Designing a nanobody against an archaeal HTH hxlR-type protein

The target is an HTH hxlR-type domain-containing protein from a Thermoprotei archaeon: MGRRIRVVCPYCKQAFYVDVPLERRKGAGAHYAKQIKKLSPLHEEILQLLAEYGPCTKRRLGGLLAQRGRRISGNSLSGRLSELLGMGLVKCYRTEVREVDPETKKFRFVKKPVWELTEKGVEYILFKLGIDPL

The starting nanobody, numbered sequentially like the target: EVQLVESGGGLVQAGGSLRLSCAASGSTFTFLYAGWYRQAPGKQRVVVASIFGGGYIDYSNSVKGRFTISRDNAKNTVYLQMNSLKPEDTAVYYCWLLDRNKRHYWGQGTQVTVSS

Here is the predicted structure of the unmutated complex.
């Protein structure tokens, strides 16, 4: 049981309806309509990167943002992530990630915080992709 | 530029299975959202399964538990495994990809016919 969103192709101009995730999830209901209006472009880029690439360390998010022309300090990125966490749109947990040891140049596994969309974050991105007033 | 090619459709008896494939070509396969849509005769095209690039998946209620969407990044391919097929699953199935720049791409469609 899901919500239907109208999607219009910018190239062929066809309109289609997309069923979105169920609304019965806890905390997802009426509140996130308000939150849509409060997010900055940078918050939305972070959410889109997590939708596109899955769970990311802060360092990887910073690199992906830089590839899109957004250079941001680590402290500023931490602030944006904390704001998204407080809104319930992302979560943070520690897990093993693979990196190159700068001394040996060999791979190693290190536990680092990673950031991931919550179910509410996924719903937000779906709304951003498909909500058009008729 | 991305081109999508669907395959795997056909005629199958009720209760049977099919696996649809959607191969993407033309550039590095990166997408924000991909999905399988179907259009039954006389009806609007509707989504049956979707997947974000990061692995988040959703299904319509009519296919949940019977259909499985997946992706293979090495082959630049999105799949739809369809089990326990019913006559009401008869439709043209389309693969859809939305990239990070909000451009979208449709496959040509593949016919799935489920006989009783």
């Amino acid at each position: 049981m899901g919500r239907r969103i109208r999607v219009v192709c910018p190239y062929c101009k066809q309109a289609f309806y997309v069923d979105v995730p169920l609304e019965r999830r806890k905390g997802a209901g009426a509140h996130y309509a308000k939150q849509i209006k409060k997010l900055s472009p940078l918050h939305e880029e972070i959410l889109q990167l997590l939708a596109e690439y899955g769970p990311c360390t802060k360092r990887r998010l910073g690199g992906l943002l830089a590839q899109r022309g957004r250079r941001i300090s680590g402290n500023s990125l931490s602030g944006r992530l904390s704001e998204l966490l407080g809104m319930g749109l992302v979560k943070c947990y520690r897990t093993e990630v693979r990196e190159v040891d700068p001394e040996t140049k060999k791979f190693r596994f290190v536990k680092k915080p990673v950031w991931e969309l919550t179910e509410k974050g996924v719903e937000y991105i779906l709304f951003k992709l498909g909500i058009d007033p008729l | 530029e991305v081109q999508l090619v669907e395959s795997g459709g056909g005629l199958v008896q009720a209760g049977g299975s099919l696996r649809l494939s959607c191969a993407a070509s033309g550039s590095t396969f990166t997408f924000l959202y991909a999905g399988w849509y179907r259009q039954a005769p006389g009806k609007q095209r509707v989504v049956v399964a979707s997947i974000f690039g990061g692995g988040y998946i959703d299904y319509s209620n009519s296919v949940k538990g019977r259909f499985t969407i997946s992706r293979d990044n090495a082959k630049n391919t999105v799949y739809l495994q369809m089990n326990s097929l019913k006559p009401e699953d008869t439709a043209v199935y389309y693969c859809w990809l939305l990239d990070r720049n909000k451009r979208h791409y449709w496959g040509q469609g593949t016919q799935v016919t489920v006989s009783s």

All structures and binding outcomes here come from computation, not experiment.

1. What does Y56->V + R100->N, in CDR2 and CDR3, do to the starting design? The variant is less likely to bind, by the model. Y56 had packed against target E116, L117 and V122 and hydrogen-bonded to the L117 backbone, while R100 formed a salt bridge with target E52. Valine cannot make that hydrogen bond, nor asparagine the salt bridge, but the variant's placement is too uncertain to assign blame. The start remains the working design.

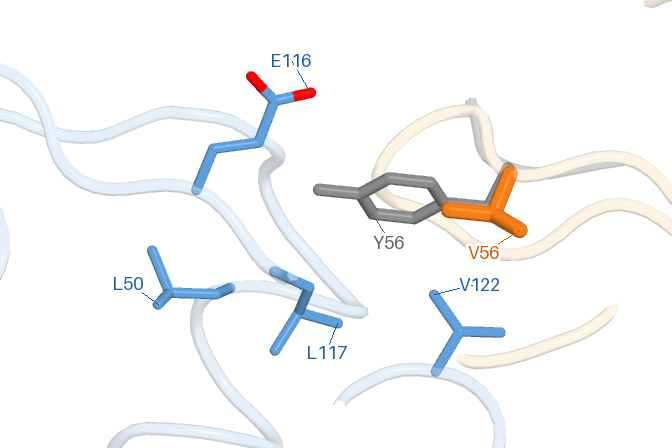
Y56->V overlaid on the earlier pose near target E116, L117 and V122, with the old side chain gray, the new one orange and target residues blue. The close-ups each come from a single predicted structure, whose polar contacts are dashed; the text counts only contacts that most of the models share.

2. How does L32->F + Y33->N in CDR1 fare? Predicted binding is about the same, and neither substitution is kept. L32 had rested against target Q48, A51, E52 and L129, and Y33 against L126. In a different pose, F32 only grazes E52 and N33 grazes L129. These thinner contacts do not explain the even result.

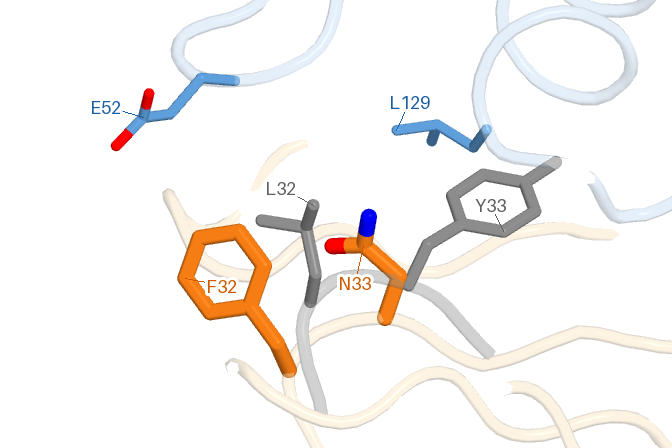
L32->F + Y33->N by target E52 and L129, with the old binder overlaid on the new pose.

3. What about Y56->R + R100->P? The modelled interaction holds level, so the working design stands. R56 retains only the packing on target V122. P100 gives up the salt bridge but still touches target E52 and keeps the backbone hydrogen bond to Q48. Proline also removes a positive charge near target R68, which may offset the losses.

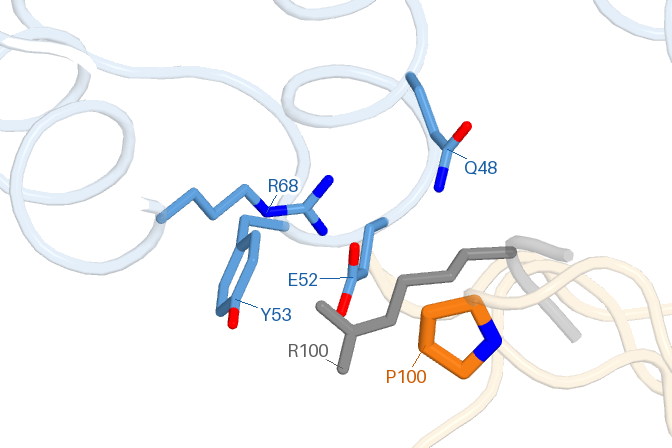
R100->P with target Q48, E52 and R68.

4. What follows from F52->Q + G53->P in CDR2? The pair is predicted to destabilize the complex and is dropped. F52 had covered a hydrophobic patch of target A51, V122, I125 and L126, with G53 skimming A51 and E52. No reliable pose emerges for the variant. Polar glutamine may suit the patch poorly, or proline may distort the loop.

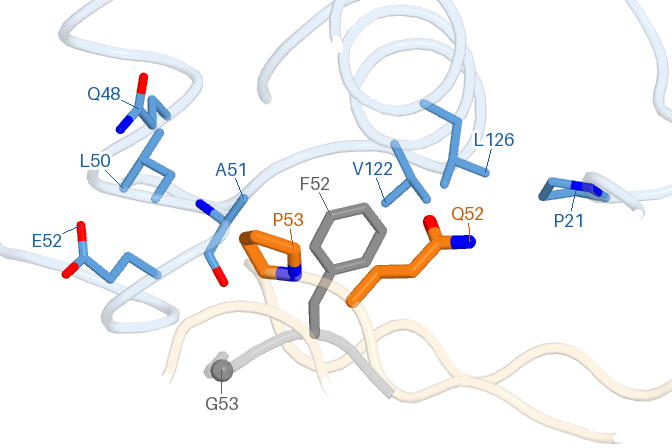
F52->Q + G53->P overlaid on the earlier pose near target A51, E52, V122 and L126.

5. Does T30->S in CDR1 matter? It leaves the likelihood of binding much as it was, by the model, and is not adopted. Threonine brushed target E52, and serine brushes E52 and Y53 in a shifted pose. The lost methyl group apparently does little at this edge.

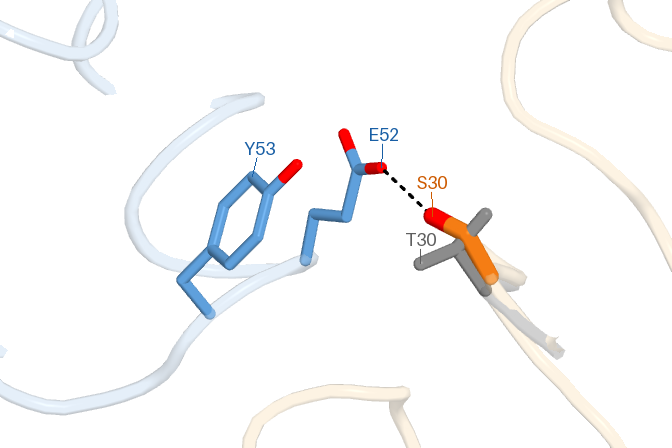
T30->S beside target E52 and Y53.

6. What happens with L98->I + K102->Q in CDR3? The modelled interface improves greatly, and this becomes the working design. As the pose shifts, I98 keeps leucine's packing on target L129 and adds I131. K102 had no stable contact, whereas Q102 hydrogen-bonds to target Q48 and lies against L129. Both wider hydrophobic contact and the amide pairing could contribute.

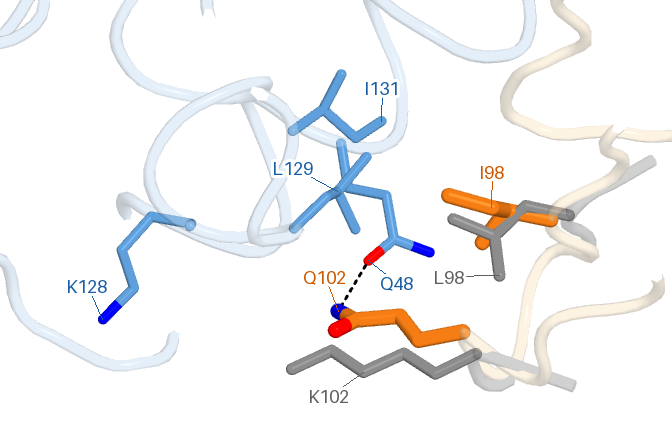
L98->I + K102->Q with target Q48, L129 and I131.

7. How does the working design respond to F52->L in CDR2? It becomes a better predicted binder, and the substitution is carried forward. The ring had touched target A51, V122, I125 and L126, while leucine packs only on V122 in a shifted pose. Contacts alone cannot account for the gain; perhaps a less bulky hydrophobic side chain lets the surrounding loops settle.

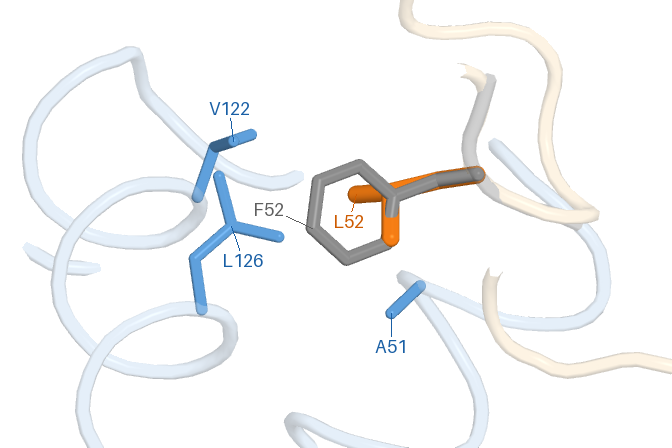
F52->L near target A51, V122 and L126, with the old binder overlaid on the new pose.

8. What is the effect of L32->M in CDR1? The modelled interaction gets weaker, so leucine stays. Methionine keeps target Q48 and L129 but loses A51 and E52. Binder W106 picks up target F16, yet the hydrogen bonds to Q48 from Q102 and the R100 backbone both disappear. Branched leucine may seat this region better than a flexible, unbranched chain.

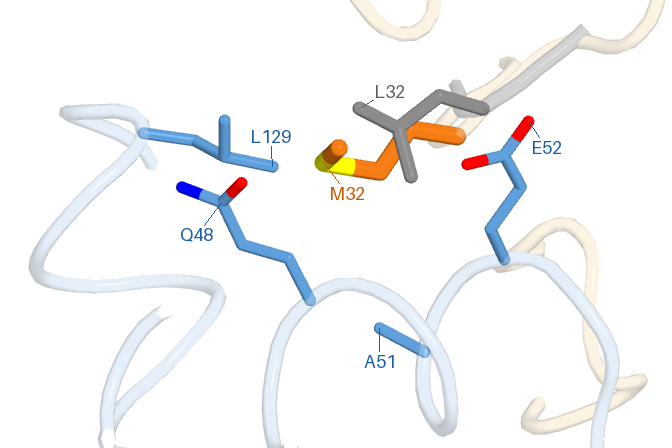
L32->M among target Q48, A51, E52 and L129.

9. Where does H104->W in CDR3 lead? The modelled interface deteriorates, and the substitution is discarded. Histidine lay lightly against target L129, while tryptophan packs on V7. Binder T30 and L52 gain target Y53 and A51 respectively, but Q102 loses its hydrogen bond to Q48, which may matter more than the added packing.

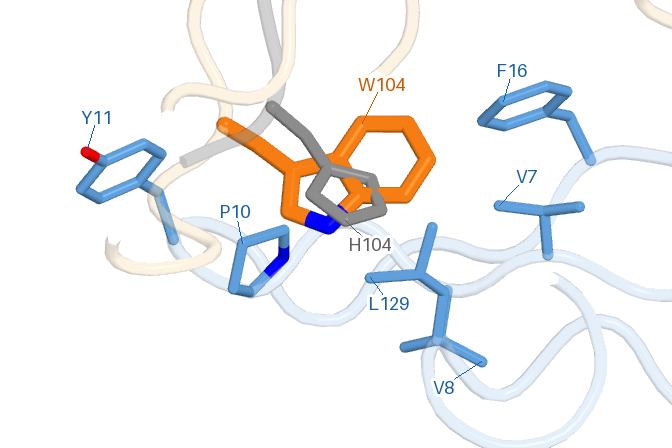
H104->W with target V7, F16 and L129.

10. And R103->W, one position earlier? Predicted binding hardly moves, so arginine stays. It had no lasting contact, whereas tryptophan meets target R6, V8 and A15, and the shifted pose brings binder W96 and H104 onto target I5. Extra contact with this N-terminal region seems to bring no net benefit.

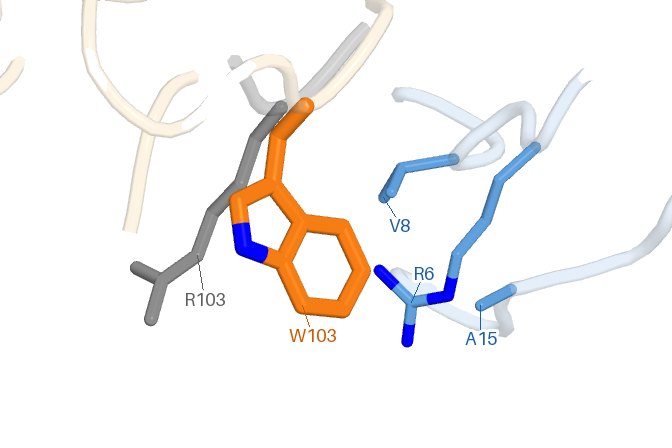
R103->W near target R6, V8 and A15, with the old binder overlaid on the new pose.

11. What does D58->W in CDR2 do? It yields a poorer predicted binder and is set aside. Aspartate lay against target L134, while tryptophan packs on P133 and hydrogen-bonds to its backbone. The pose shifts, binder Y56 regains its hold on target L117, and binder V47 loses L134. The large ring may fit badly around L134, though the contacts are inconclusive.

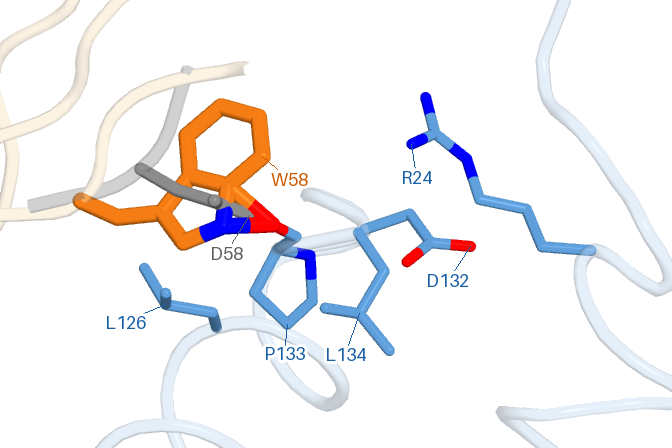
D58->W beside target P133 and L134.

12. What comes of Y56->R + D58->L in CDR2? The pair is predicted to stabilize the complex and enters the working design. Y56 was packing only on target V122; R56 keeps that contact and adds a salt bridge to E116 and a hydrogen bond to the L117 backbone. L58 extends from target L134 to V122 and L126, a hydrophobic surface suited to leucine. Arginine made neither polar contact in round 3, so its value probably depends on its surroundings and the shifted pose.

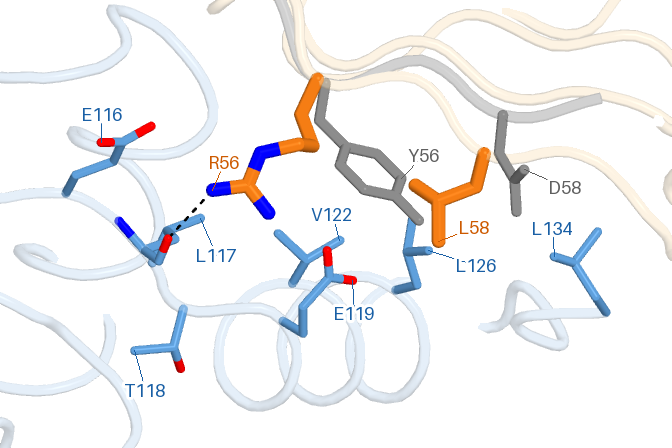
Y56->R + D58->L with target E116, L117, V122, L126 and L134.

13. How does R56->Y + H104->V, in CDR2 and CDR3, compare? The variant is far less likely to bind, by the model, and is not kept. Tyrosine packs more widely and retains the bond to target L117, but cannot form the E116 salt bridge. V104, like histidine, makes only glancing contact. The pose shifts, and binder L32 loses target Q48, A51 and L129, although Y33 takes up the latter two. Either substitution could be responsible.

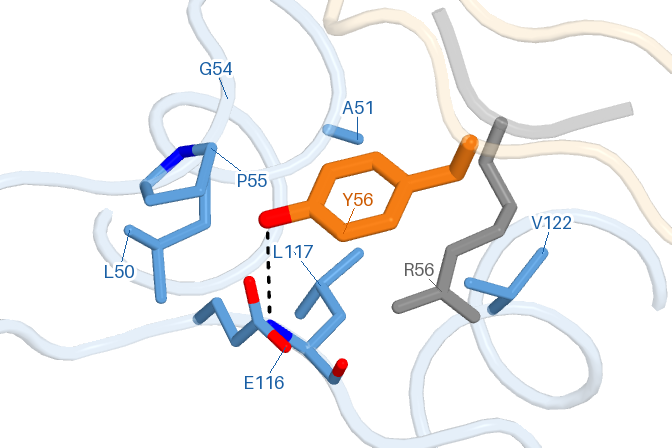
R56->Y with target A51, E116, L117 and V122.

14. What results from Y33->F + R100->K, in CDR1 and CDR3? The modelled interaction weakens, and the working design is unchanged. F33 packs on target L126 and I131 just as tyrosine did. K100 preserves the backbone bond to target Q48 and no longer sits close to the like-charged R68. The pose shifts, but nothing in these contacts explains the decline.

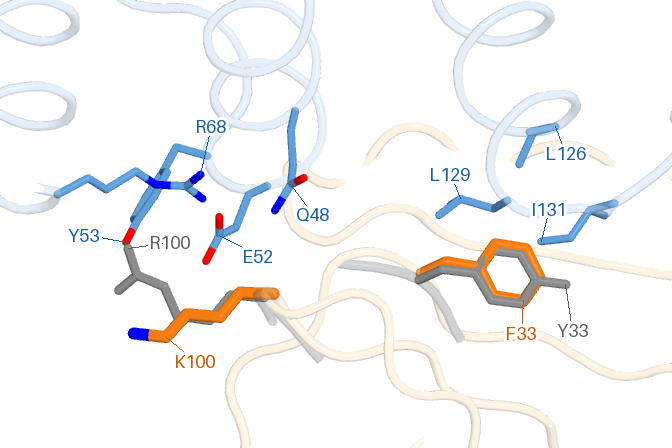
Y33->F + R100->K with target Q48, R68, L126 and I131.

15. What about R100->I + Q102->E in CDR3? This is a poorer predicted binder, so both are dropped. I100 keeps the backbone bond to target Q48 and packs on E52. E102 still lies against target L129 but loses the hydrogen bond to Q48. Trading a neutral amide for a charge beside a leucine is a plausible cause, though it is not tested alone.

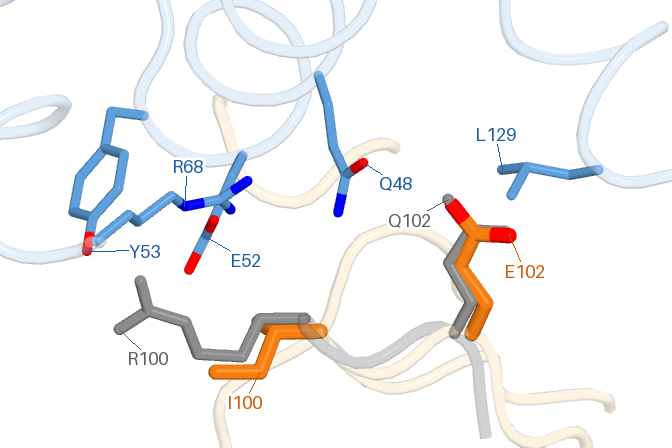
R100->I + Q102->E with target Q48, E52 and L129.

16. How does L52->V + Y59->D in CDR2 turn out? The modelled interface deteriorates sharply, and neither is retained. Valine keeps target A51 but loses V122, and D59 loses tyrosine's faint touch on L134. Despite new contacts from T30 and R45, the shifted binder also loses L58's packing on V122, L32's on A51 and Q102's bond to Q48. Valine may be too short, though the new charge could also contribute.

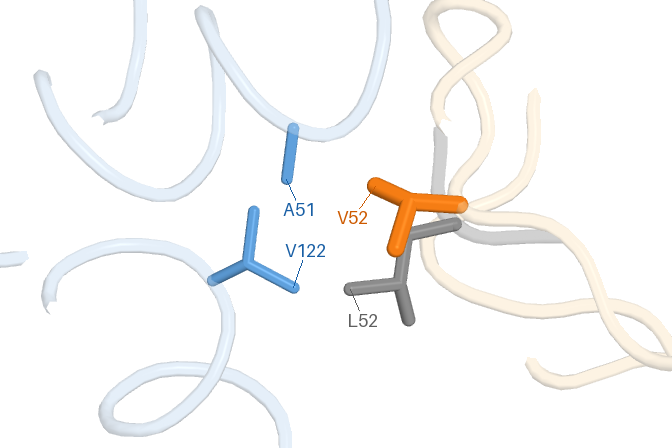
L52->V near target A51 and V122, with the old binder overlaid on the new pose.

17. What does F31->I + Y33->A in CDR1 change? Predicted binding stays roughly level, and the pair is not adopted. Position 31 grazes target E52 either way. A33 gives up tyrosine's packing on target L126 and I131, but binder S50 and L52 now reach L126, perhaps compensating for the missing ring.

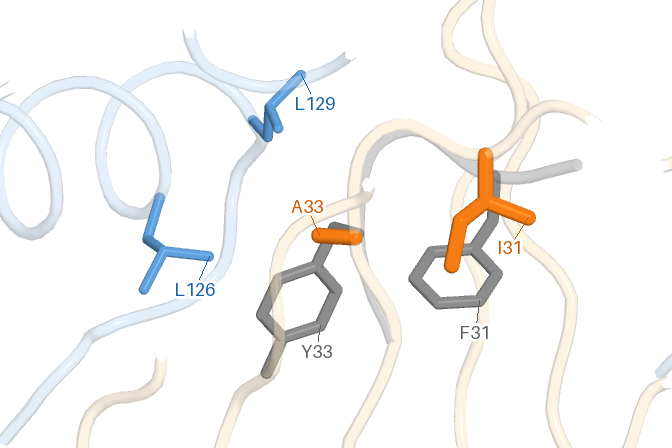
F31->I + Y33->A near target L126 and L129, with the old binder overlaid on the new pose.

18. What is the effect of F31->L + L58->I, in CDR1 and CDR2? The complex is predicted to be about as stable, so the working design stands. L31 loses a marginal contact with target E52. I58 lets go of target L126 but holds V122 and L134, suggesting that either branched side chain can serve here.

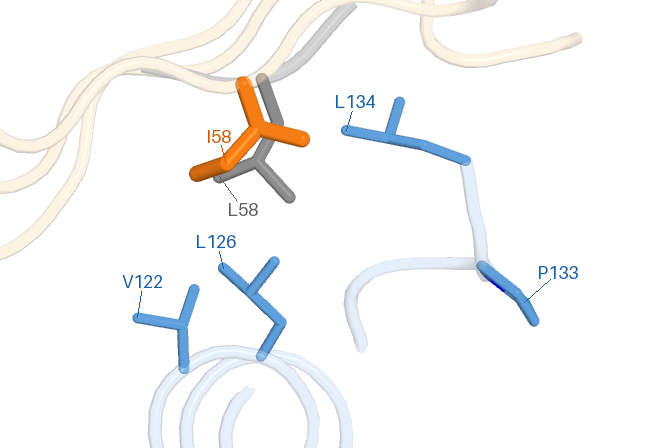
L58->I with target V122, L126 and L134.

The best design overall comes from round 12 and carries F52->L + Y56->R + D58->L + L98->I + K102->Q. It is a far better predicted binder than the start, with a confidently modelled interface.

Its sequence is: EVQLVESGGGLVQAGGSLRLSCAASGSTFTFLYAGWYRQAPGKQRVVVASILGGGRILYSNSVKGRFTISRDNAKNTVYLQMNSLKPEDTAVYYCWLIDRNQRHYWGQGTQVTVSS

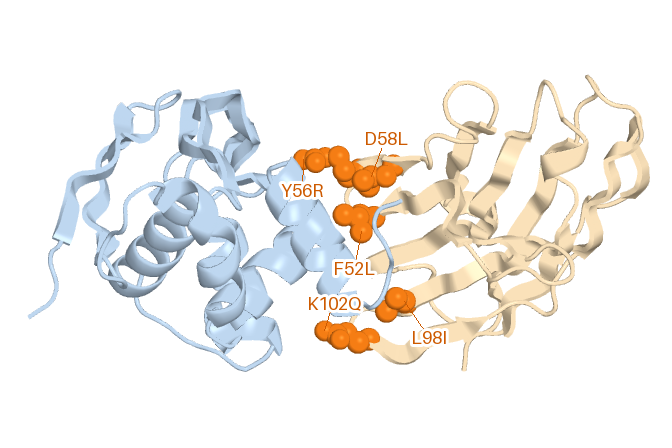
The whole final complex, with the target pale blue, the binder pale orange and side chains that differ from the start as orange spheres.

The predictions favor medium-sized, branched hydrophobic side chains over the target's nonpolar surface: binder L32 against A51 and L129, L52 against A51 and V122, leucine or isoleucine at 58 against V122 and L134, and I98 against L129 and I131. Binder Y33 and W96 add aromatic packing on target I131, although the ring at 33 appears replaceable.

Around that core, they favor specific polar pairings. Binder R56 meets target E116 and the L117 backbone, while Q102 and the backbone at 100 hold target Q48. Binder G53 and G54 bond backbone to backbone with target A51, and G54 also with E52. Positions 30, 31 and 103 look tolerant.

By the model, methionine at 32 and tryptophan at 58 or 104 are best avoided. Glutamine or valine at 52, proline at 53 and glutamate at 102 are suspect, but were tried only alongside other substitutions. Above all, the predictions favor preserving the hydrogen bonds to target Q48 over simply adding contact.